# Shaping an antibody Fv against Cas2

Target, the CRISPR-associated endoribonuclease Cas2 of Ferroacidibacillus organovorans: MAIGRSFYLICYDIRDQKRWRKCHKLLKSYGAPLQYSIFQCHLSKTTMSKLRWELSVIFAEEDSLLIAPIHDADVNRIVQWNVKNIIEKKEDRFKLF

Starting antibody Fv: VH: DVQLKQSGSSLVQPSQSLSVTCTVSGFSLTGYRVHWVRQSPGKGLEWLGVIYILGNTDYNAAFISRLSITKDNSKSQVFFKMNSLQARDTAIYYCARERYDLDADDGIDYWGQGTSVTVSS VL: DIQVTQTPSSLSASLGGKVTITCKTSQDVYNFLAWYQHKPGKGPRLLIHYASTLQPGIPSRFSGSGSGRDYSFSISNLEPEDIATYYCLQDFPSDTFGGGTKLEIK

In silico complex, binder last:
């Protein structure tokens, strides 16, 4: 049984410095920053579900979160300029758990 | 009991590579990050890098060209490799766990015993 | 890269006295600065995180303060067990130790 990973764009707006730090450090364990409050992740659905739960523990009512799955066919169509950790489809010999 | 056990002391010739294995117990590498820090004579503590739960890494920019951190979750082991050692790399090398509790304070809380590395001239 | 300047590099003080160590950062680190105690033969011990929050089990004679680019750490009522080297760590968004302060007690 093959377990696939999808690309996700994760955007957040957190109003508290401590919660912002926790969120950023959490996301560093799952993916790479693209901008100050924007991350890319390449995760299975199961791992994304765990991440969403962990994010829900951090976030307060005043915060916002956007998680956008990116279809594999669209990854190479993303327009990127001056991005430190470019989103790209790579050959993958191993799956991370 | 949280424990990080490091491979023993090393005497390394100049230009050779250092390998240190950090074996952890009392926690899972799938849930915690592991940092590497060294203490050199006269220079104090210096952060080298971190490996995250999914195996991605960040390195100190001064070391990125010669440093590799990897792990094997099933063996509870983190592997530190540094190439092209010189006398200035003589130091005690530590692995350390970063506590990250969603509702509590975080920080590097448990440290290995240290691996003394001497680069002979 | 964020530079962290810790002063002084060493100091000597009397038992029962008070010492203060400072760390300055090259840019605002928003209180993401920690203080560690390091004794020979042991791994460093976290004392204070988020500039001023004392770790559980750490005596209240240890304290931290500061904001922006300027942070201070103090030990009051010095005891012989406080002989150590002390480090600040800027721990977000990157990790940078200060140069350390070797404390001796006369």
């Amino acid at each position: 049984m093959a377990i696939g990973r999808s690309f996700y764009l994760i955007c957040y707006d957190i109003r508290d410095q401590k919660r912002w730090r926790k969120c950023h450090k959490l996301l560093k364990s799952y993916g790479a920053p693209l901008q100050y409050s924007i991350f890319q992740c390449h995760l299975s659905k199961t791992t994304m579900s765990k991440l969403r739960w962990e994010l829900s523990v951090i976030f307060a009512e005043e915060d916002s979160l956007l998680i956008a799955p990116i279809h594999d066919a669209d990854v190479n169509r993303i327009v990127q300029w001056n991005v430190k950790n470019i989103i790209e489809k790579k050959e993958d010999r191993f799956k991370l758990f | 009991d949280v424990q990080l056990k490091q491979s023993g002391s090393s005497l390394v010739q100049p230009s050779q590579s250092l390998s240190v294995t950090c074996t952890v117990s009392g926690f899972s590498l799938t849930g915690y990050r592991v940092h590497w820090v060294r203490q050199s004579p006269g220079k104090g503590l210096e952060w080298l890098g971190v490996i995250y739960i999914l195996g991605n890494t960040d390195y100190n920019a001064a070391f990125i060209s010669r440093l590799s951190i990897t792990k094997d979750n099933s063996k509870s082991q983190v592997f530190f490799k540094m190439n092209s050692l010189q006398a200035r790399d003589t130091a005690i090398y530590y692995c350390a766990r970063e506590r990250y509790d969603l509702d509590a304070d975080d920080g590097i809380d448990y440290w290995g015993q240290g691996t003394s590395v001497t680069v002979s001239s | 890269d964020i530079q962290v300047t810790q002063t002084p590099s060493s100091l000597s003080a009397s038992l029962g006295g008070k010492v203060t160590i400072t760390c300055k950062t090259s840019q605002d680190v928003y209180n993401f600065l920690a203080w560690y105690q390091h004794k020979p033969g042991k791994g460093p011990r976290l004392l204070i995180h988020y500039a001023s929050t004392l770790q559980p089990g750490i005596p209240s004679r240890f304290s931290g303060s500061g904001s922006g680019r300027d942070y201070s750490f103090s030990i009051s009522n010095l005891e012989p067990e406080d002989i150590a080297t002390y480090y600040c760590l800027q721990d977000f968004p990157s990790d940078t130790f200060g140069g350390g302060t070797k404390l001796e007690i006369k």

The site centres on a lysine-rich helical stretch of Cas2, from Gln17 to Tyr30, and extends to Glu54, Val57 and Ile58. Antibody residues are marked HC (heavy chain) or LC (light chain) and numbered sequentially along each chain; unmarked residues belong to Cas2. All structures and binding effects here are predicted by computation, not measured experimentally.

Each variant is compared with the parent sequence, the best design so far, from which it is made.

## The heavy chain near Lys22 and Lys25

Q: What does HC E98W do?

A: It is expected to hurt badly. HC Glu98 forms a salt bridge with Lys25, whereas the tryptophan variant cannot be placed reliably on the target. Lost charge pairing and added bulk are both plausible causes.

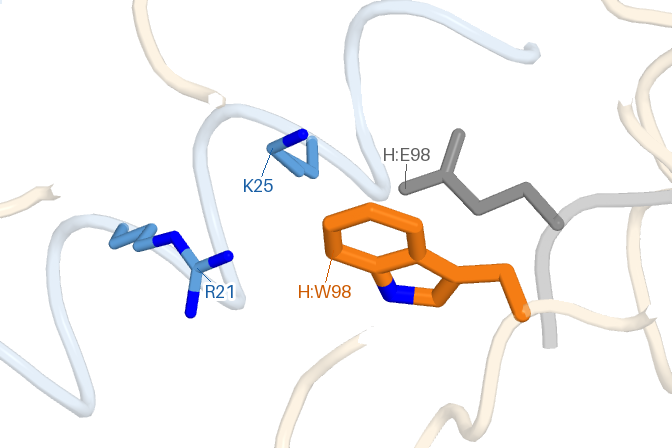
HC E98W near Arg21 and Lys25, with the old side chain gray, the new one orange and target residues blue. These views use one predicted model apiece and draw its polar contacts as dashes; the description keeps to bonds found in a majority of the models.

Q: How does HC Y100D fare?

A: Little change is expected, so the parent sequence stays. HC Tyr100 lies against Lys22 and Leu26 and hydrogen-bonds to the Lys22 backbone; aspartate makes no lasting contact. New light-chain contacts with Lys18 and Lys25 may compensate.

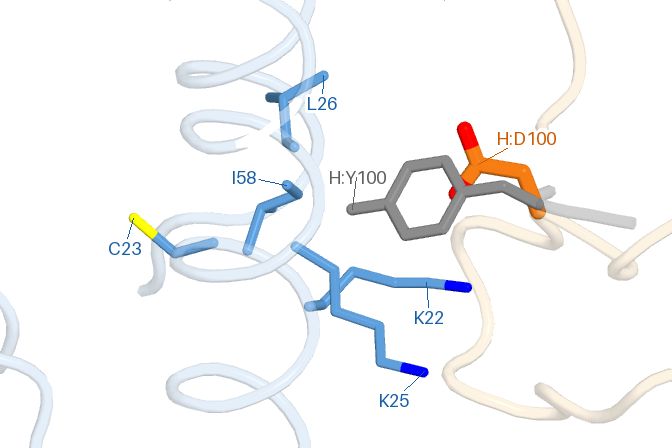
HC Y100D beside Lys22, Lys25 and Leu26.

## Both chains around Trp20 and Arg21

Q: What follows from LC P93I?

A: This mutation is expected to help and is carried forward. Proline has no stable target contact, while isoleucine rests against Trp20 and His24, probably giving their rings a useful nonpolar partner. The neighbouring LC Asp91 and LC Phe92 also gain backbone hydrogen bonds to Arg21.

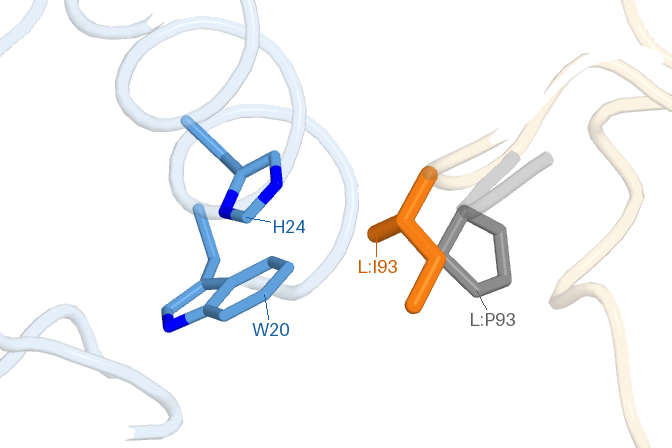
LC P93I beside Trp20 and His24.

Q: What is the effect of HC D106E?

A: It should make little difference and is not kept. Aspartate pairs with Arg21 and touches Lys25, but the longer glutamate holds neither, and nearby contacts with Lys22 also disappear. The contacts do not explain this tolerance.

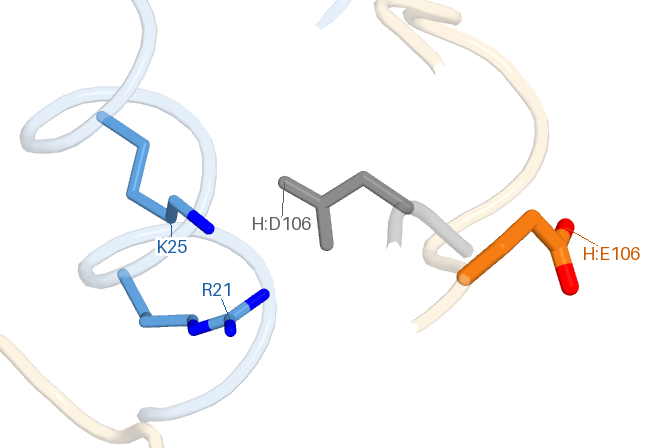
HC D106E near Arg21 and Lys25.

Q: How does HC N56Y + HC D105I + LC F32D compare?

A: The combination is expected to hurt severely. In the parent sequence, HC Asn56 hydrogen-bonds to the Lys28 backbone, HC Asp105 pairs with Lys18, and LC Phe32 lies against Lys18 and Arg21. The variant has no dependable modelled arrangement, and no single mutation can be blamed.

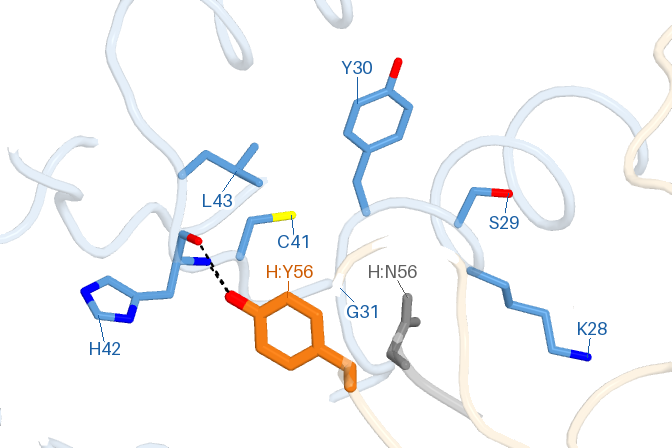
HC N56Y near Lys28, Ser29, Tyr30 and Gly31.

Q: What happens with LC Y30M + LC F32V + LC D91E?

A: Together they are expected to hurt. Methionine only grazes Gln17, where tyrosine rests; valine loses the ring's contacts with Lys18 and Arg21; and glutamate gives up the salt bridge and backbone hydrogen bond to Arg21. The antibody shifts, suggesting that this patch depends on shape as well as charge.

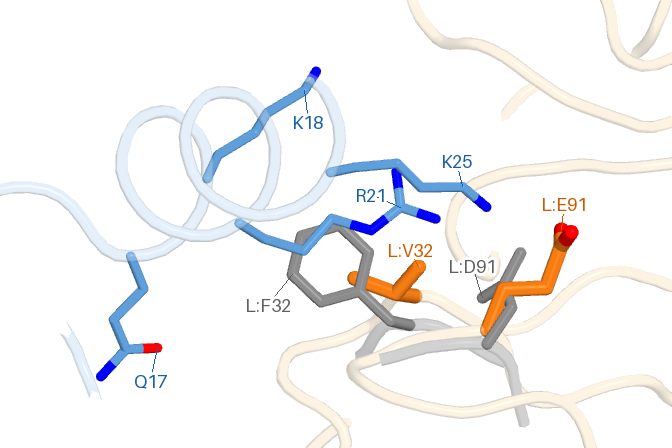
LC F32V + LC D91E near Gln17, Lys18, Arg21 and Lys25.

## The heavy-chain loops from Lys22 to Tyr30

Q: What does HC Y100F do?

A: It is expected to help, and it joins the parent sequence. Removing the hydroxyl costs the hydrogen bond to the Lys22 backbone, but the ring keeps Lys22 and Leu26 and adds Lys25. HC Leu102 also reaches Leu26, and HC Asp106 pairs with Lys22. A fully nonpolar ring may fit better among leucine and the lysines' hydrocarbon stems.

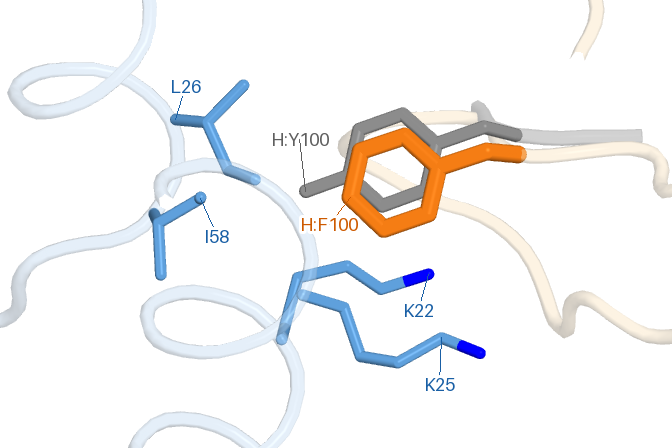
HC Y100F among Lys22, Lys25, Leu26 and Ile58.

Q: How does HC R33F + HC I53L + HC D103R fare?

A: This set is expected to help and is carried forward. HC Arg33 hydrogen-bonds to Ser29 and the Lys25 backbone but puts positive charge near that lysine; phenylalanine contacts Lys25 without the likely repulsion.

Where HC Ile53 merely brushes Ser29, leucine settles against it and adds a backbone hydrogen bond. HC Arg103 reaches Val57, whereas aspartate has no regular partner, and HC Asn56 gains hydrogen bonds to the Ser29 and Gly31 backbones. The credit cannot be divided among the mutations.

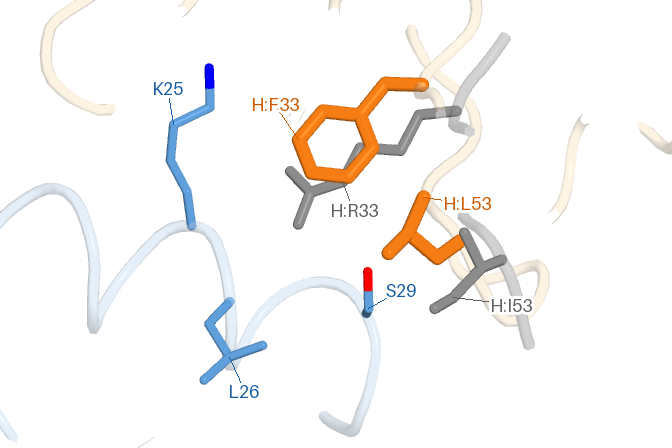
HC R33F + HC I53L near Lys25, Leu26 and Ser29.

Q: What comes of HC A104E?

A: No real change is predicted, and alanine stays. Both residues hydrogen-bond to Lys22 through their backbone, which probably makes the side chain secondary.

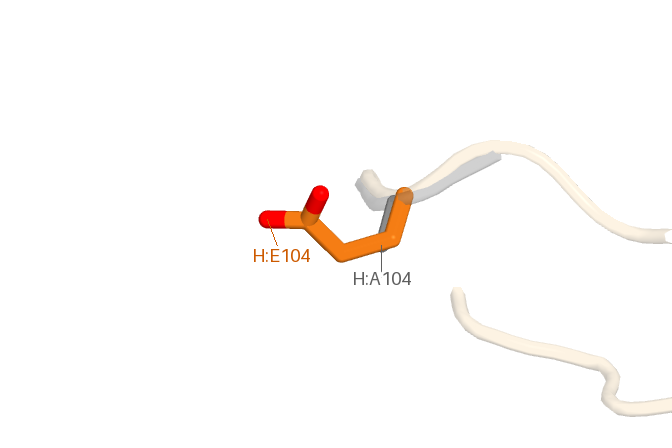
HC A104E, with no target residue close enough to draw.

Q: What about HC F33M + HC L54A + HC D106K?

A: This variant is expected to hurt. Methionine preserves the Lys25 contact, but alanine loses Tyr30 and scarcely reaches Ser29. Lysine abandons the salt bridges to Arg21, Lys22 and Lys25, while HC Asp105 switches from Lys18 to Arg21 and Lys22. Reduced packing may contribute, though the effects are not separated here.

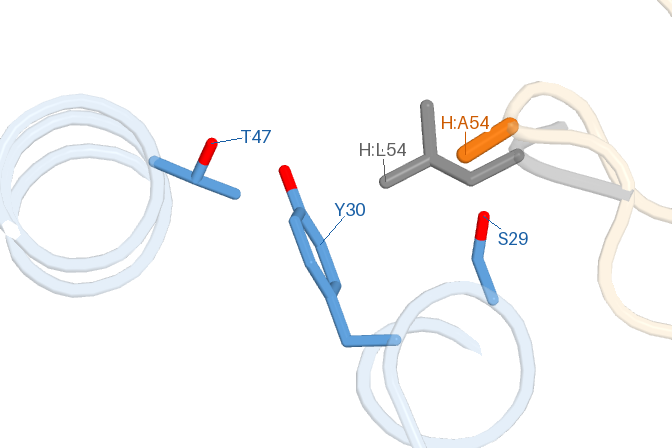
HC L54A near Ser29, Tyr30 and Thr47.

Q: How does HC G107E compare?

A: It is expected neither to help nor to hurt, so glycine remains. Neither residue engages the target consistently, and HC Asp106 loses its bridge to Lys25. Extra negative charge seems to offer little without a partner.

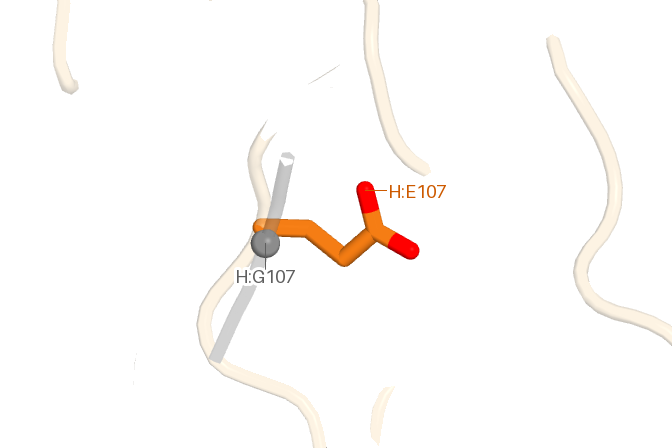
HC G107E, with no target residue near enough to show.

Q: What is the effect of HC L54R?

A: The predicted effect is neutral, and leucine is retained. Arginine keeps the contacts with Ser29 and Tyr30, plausibly through its long stem. It gains a hydrogen bond to the Ser29 backbone as HC Asn56 loses one, perhaps an even trade.

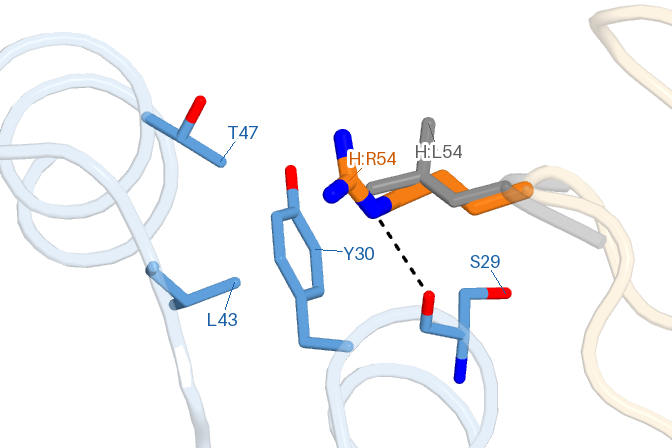
HC L54R near Ser29, Tyr30, Leu43 and Thr47.

Q: What follows from HC L53F?

A: Predicted binding stays about level, leaving the parent sequence in place. Phenylalanine still lies against Ser29 but lacks leucine's backbone hydrogen bond, so that bond appears dispensable.

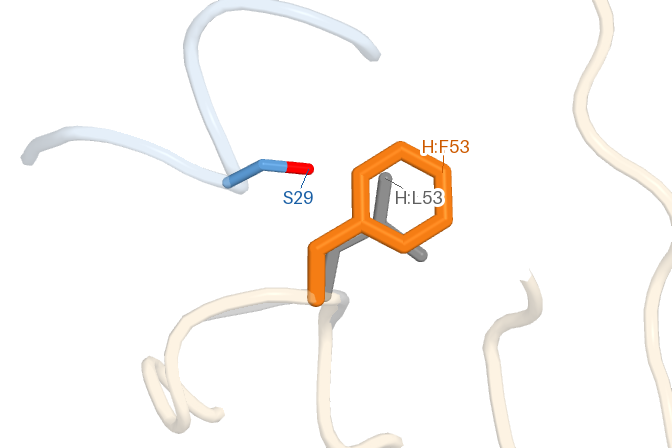
HC L53F beside Ser29.

## The helix face from Lys18 to Ser29

Q: What does HC D106R do?

A: The charge reversal is expected to matter little and is not adopted. The bridges to Arg21, Lys22 and Lys25 vanish, but HC Asp105 picks up Arg21 and Lys22, possibly covering the loss. This suggests that losing those bridges does not alone explain the earlier result for the set containing HC D106K.

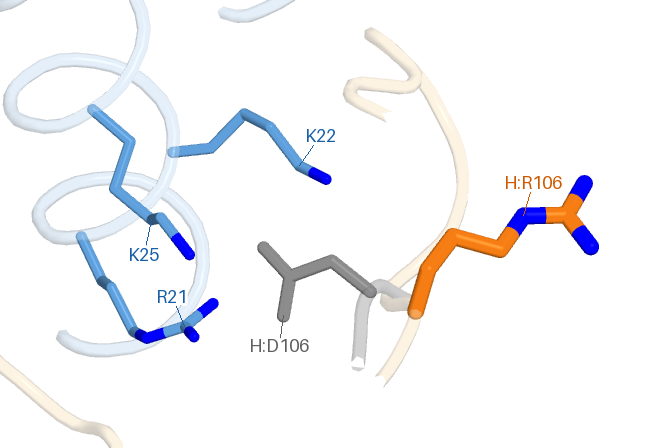
HC D106R near Arg21, Lys22 and Lys25.

Q: How does LC Y50Q fare?

A: No clear gain or loss is expected, and tyrosine stays. Its ring rests on Lys18, which glutamine only skims, and LC Ile93 loses His24 in the variant. Neither contact seems decisive.

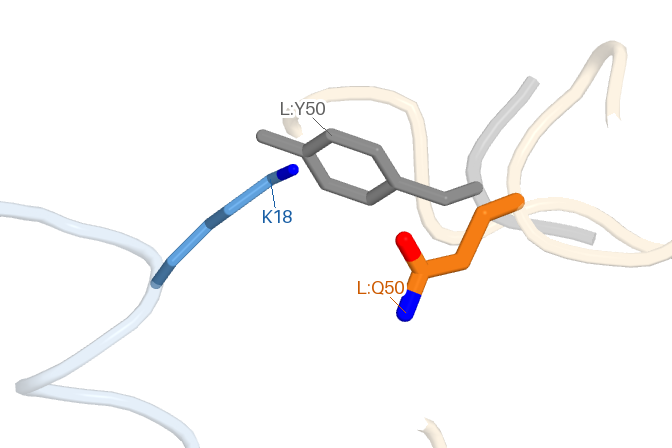
LC Y50Q beside Lys18.

Q: What happens with HC L53I + HC F100D + LC I93P?

A: These mutations are expected to hurt greatly. HC Ile53 preserves the Ser29 contacts, but HC Asp100 trades the ring's packing for a faint touch on Leu26, and LC Pro93 releases Trp20 and His24. HC Asp106 also loses its bridges to Arg21 and Lys22. The damage probably comes from removing HC Phe100 and LC Ile93, each favored earlier on its own.

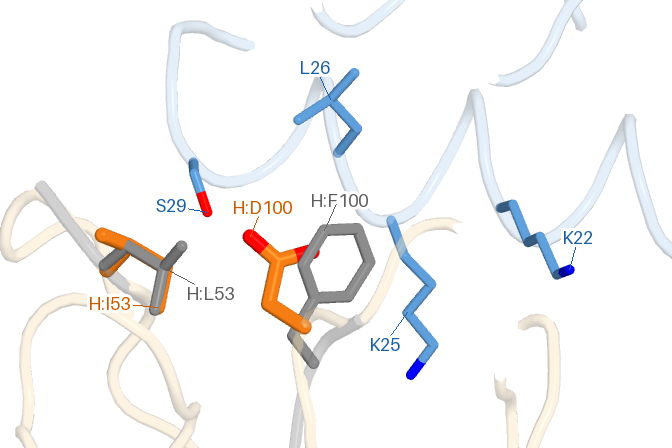
HC F100D + HC L53I near Lys22, Lys25, Leu26 and Ser29.

Q: What comes of HC F100P?

A: Proline is expected to hurt. It holds none of phenylalanine's contacts with Lys22, Lys25 and Leu26, and HC Asp106 parts from both lysines. Lost packing is a likely cause, perhaps compounded by proline's constraint on the loop.

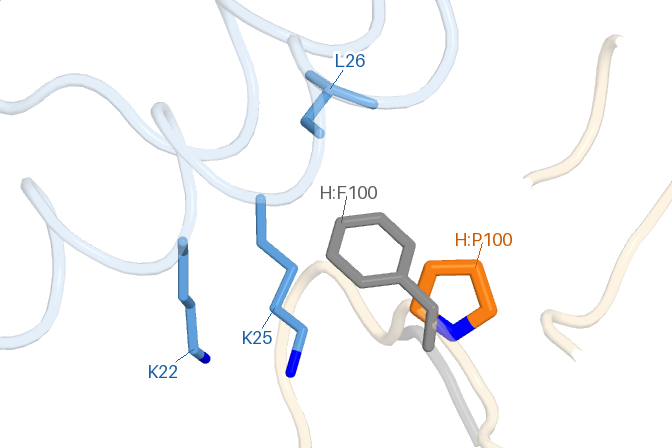
HC F100P near Lys22, Lys25 and Leu26.

## The whole interface

The best design carries HC R33F + HC I53L + HC Y100F + HC D103R + LC P93I. Together these are expected to help greatly relative to the start, and the interface is modelled with confidence.

Its sequence: VH: DVQLKQSGSSLVQPSQSLSVTCTVSGFSLTGYFVHWVRQSPGKGLEWLGVIYLLGNTDYNAAFISRLSITKDNSKSQVFFKMNSLQARDTAIYYCARERFDLRADDGIDYWGQGTSVTVSS VL: DIQVTQTPSSLSASLGGKVTITCKTSQDVYNFLAWYQHKPGKGPRLLIHYASTLQPGIPSRFSGSGSGRDYSFSISNLEPEDIATYYCLQDFISDTFGGGTKLEIK

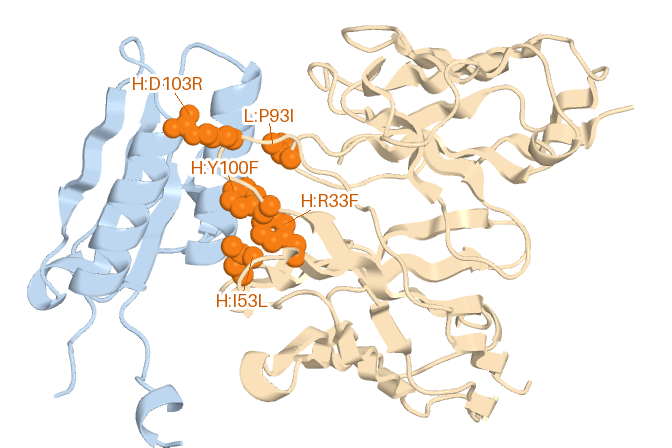
The final complex, with Cas2 pale blue, the antibody pale orange and side chains that differ from the start as orange spheres.

The predictions favor nonpolar side chains fitted against this basic helix. The clearest cases are phenylalanine at HC 100, against Lys22, Lys25 and Leu26, and isoleucine at LC 93, against Trp20 and His24. HC Phe33, HC Leu53 and HC Arg103 are favored as a group.

They also favor keeping an acidic HC Glu98 opposite Lys25. Evidence from combined mutations only supports retaining aromatic LC Tyr30 and LC Phe32, acidic LC Asp91 and HC Asp105, hydrogen-bonding HC Asn56, and a side chain at HC 54 long enough to reach Tyr30. HC 53, HC 104, HC 106, HC 107 and LC 50 tolerate the single mutations tried.

The changes to avoid, by these predictions, are tryptophan at HC 98, proline at HC 100, reshaping several light-chain contacts around Arg21 at once, and stripping the nonpolar contacts from HC 100 and LC 93 together.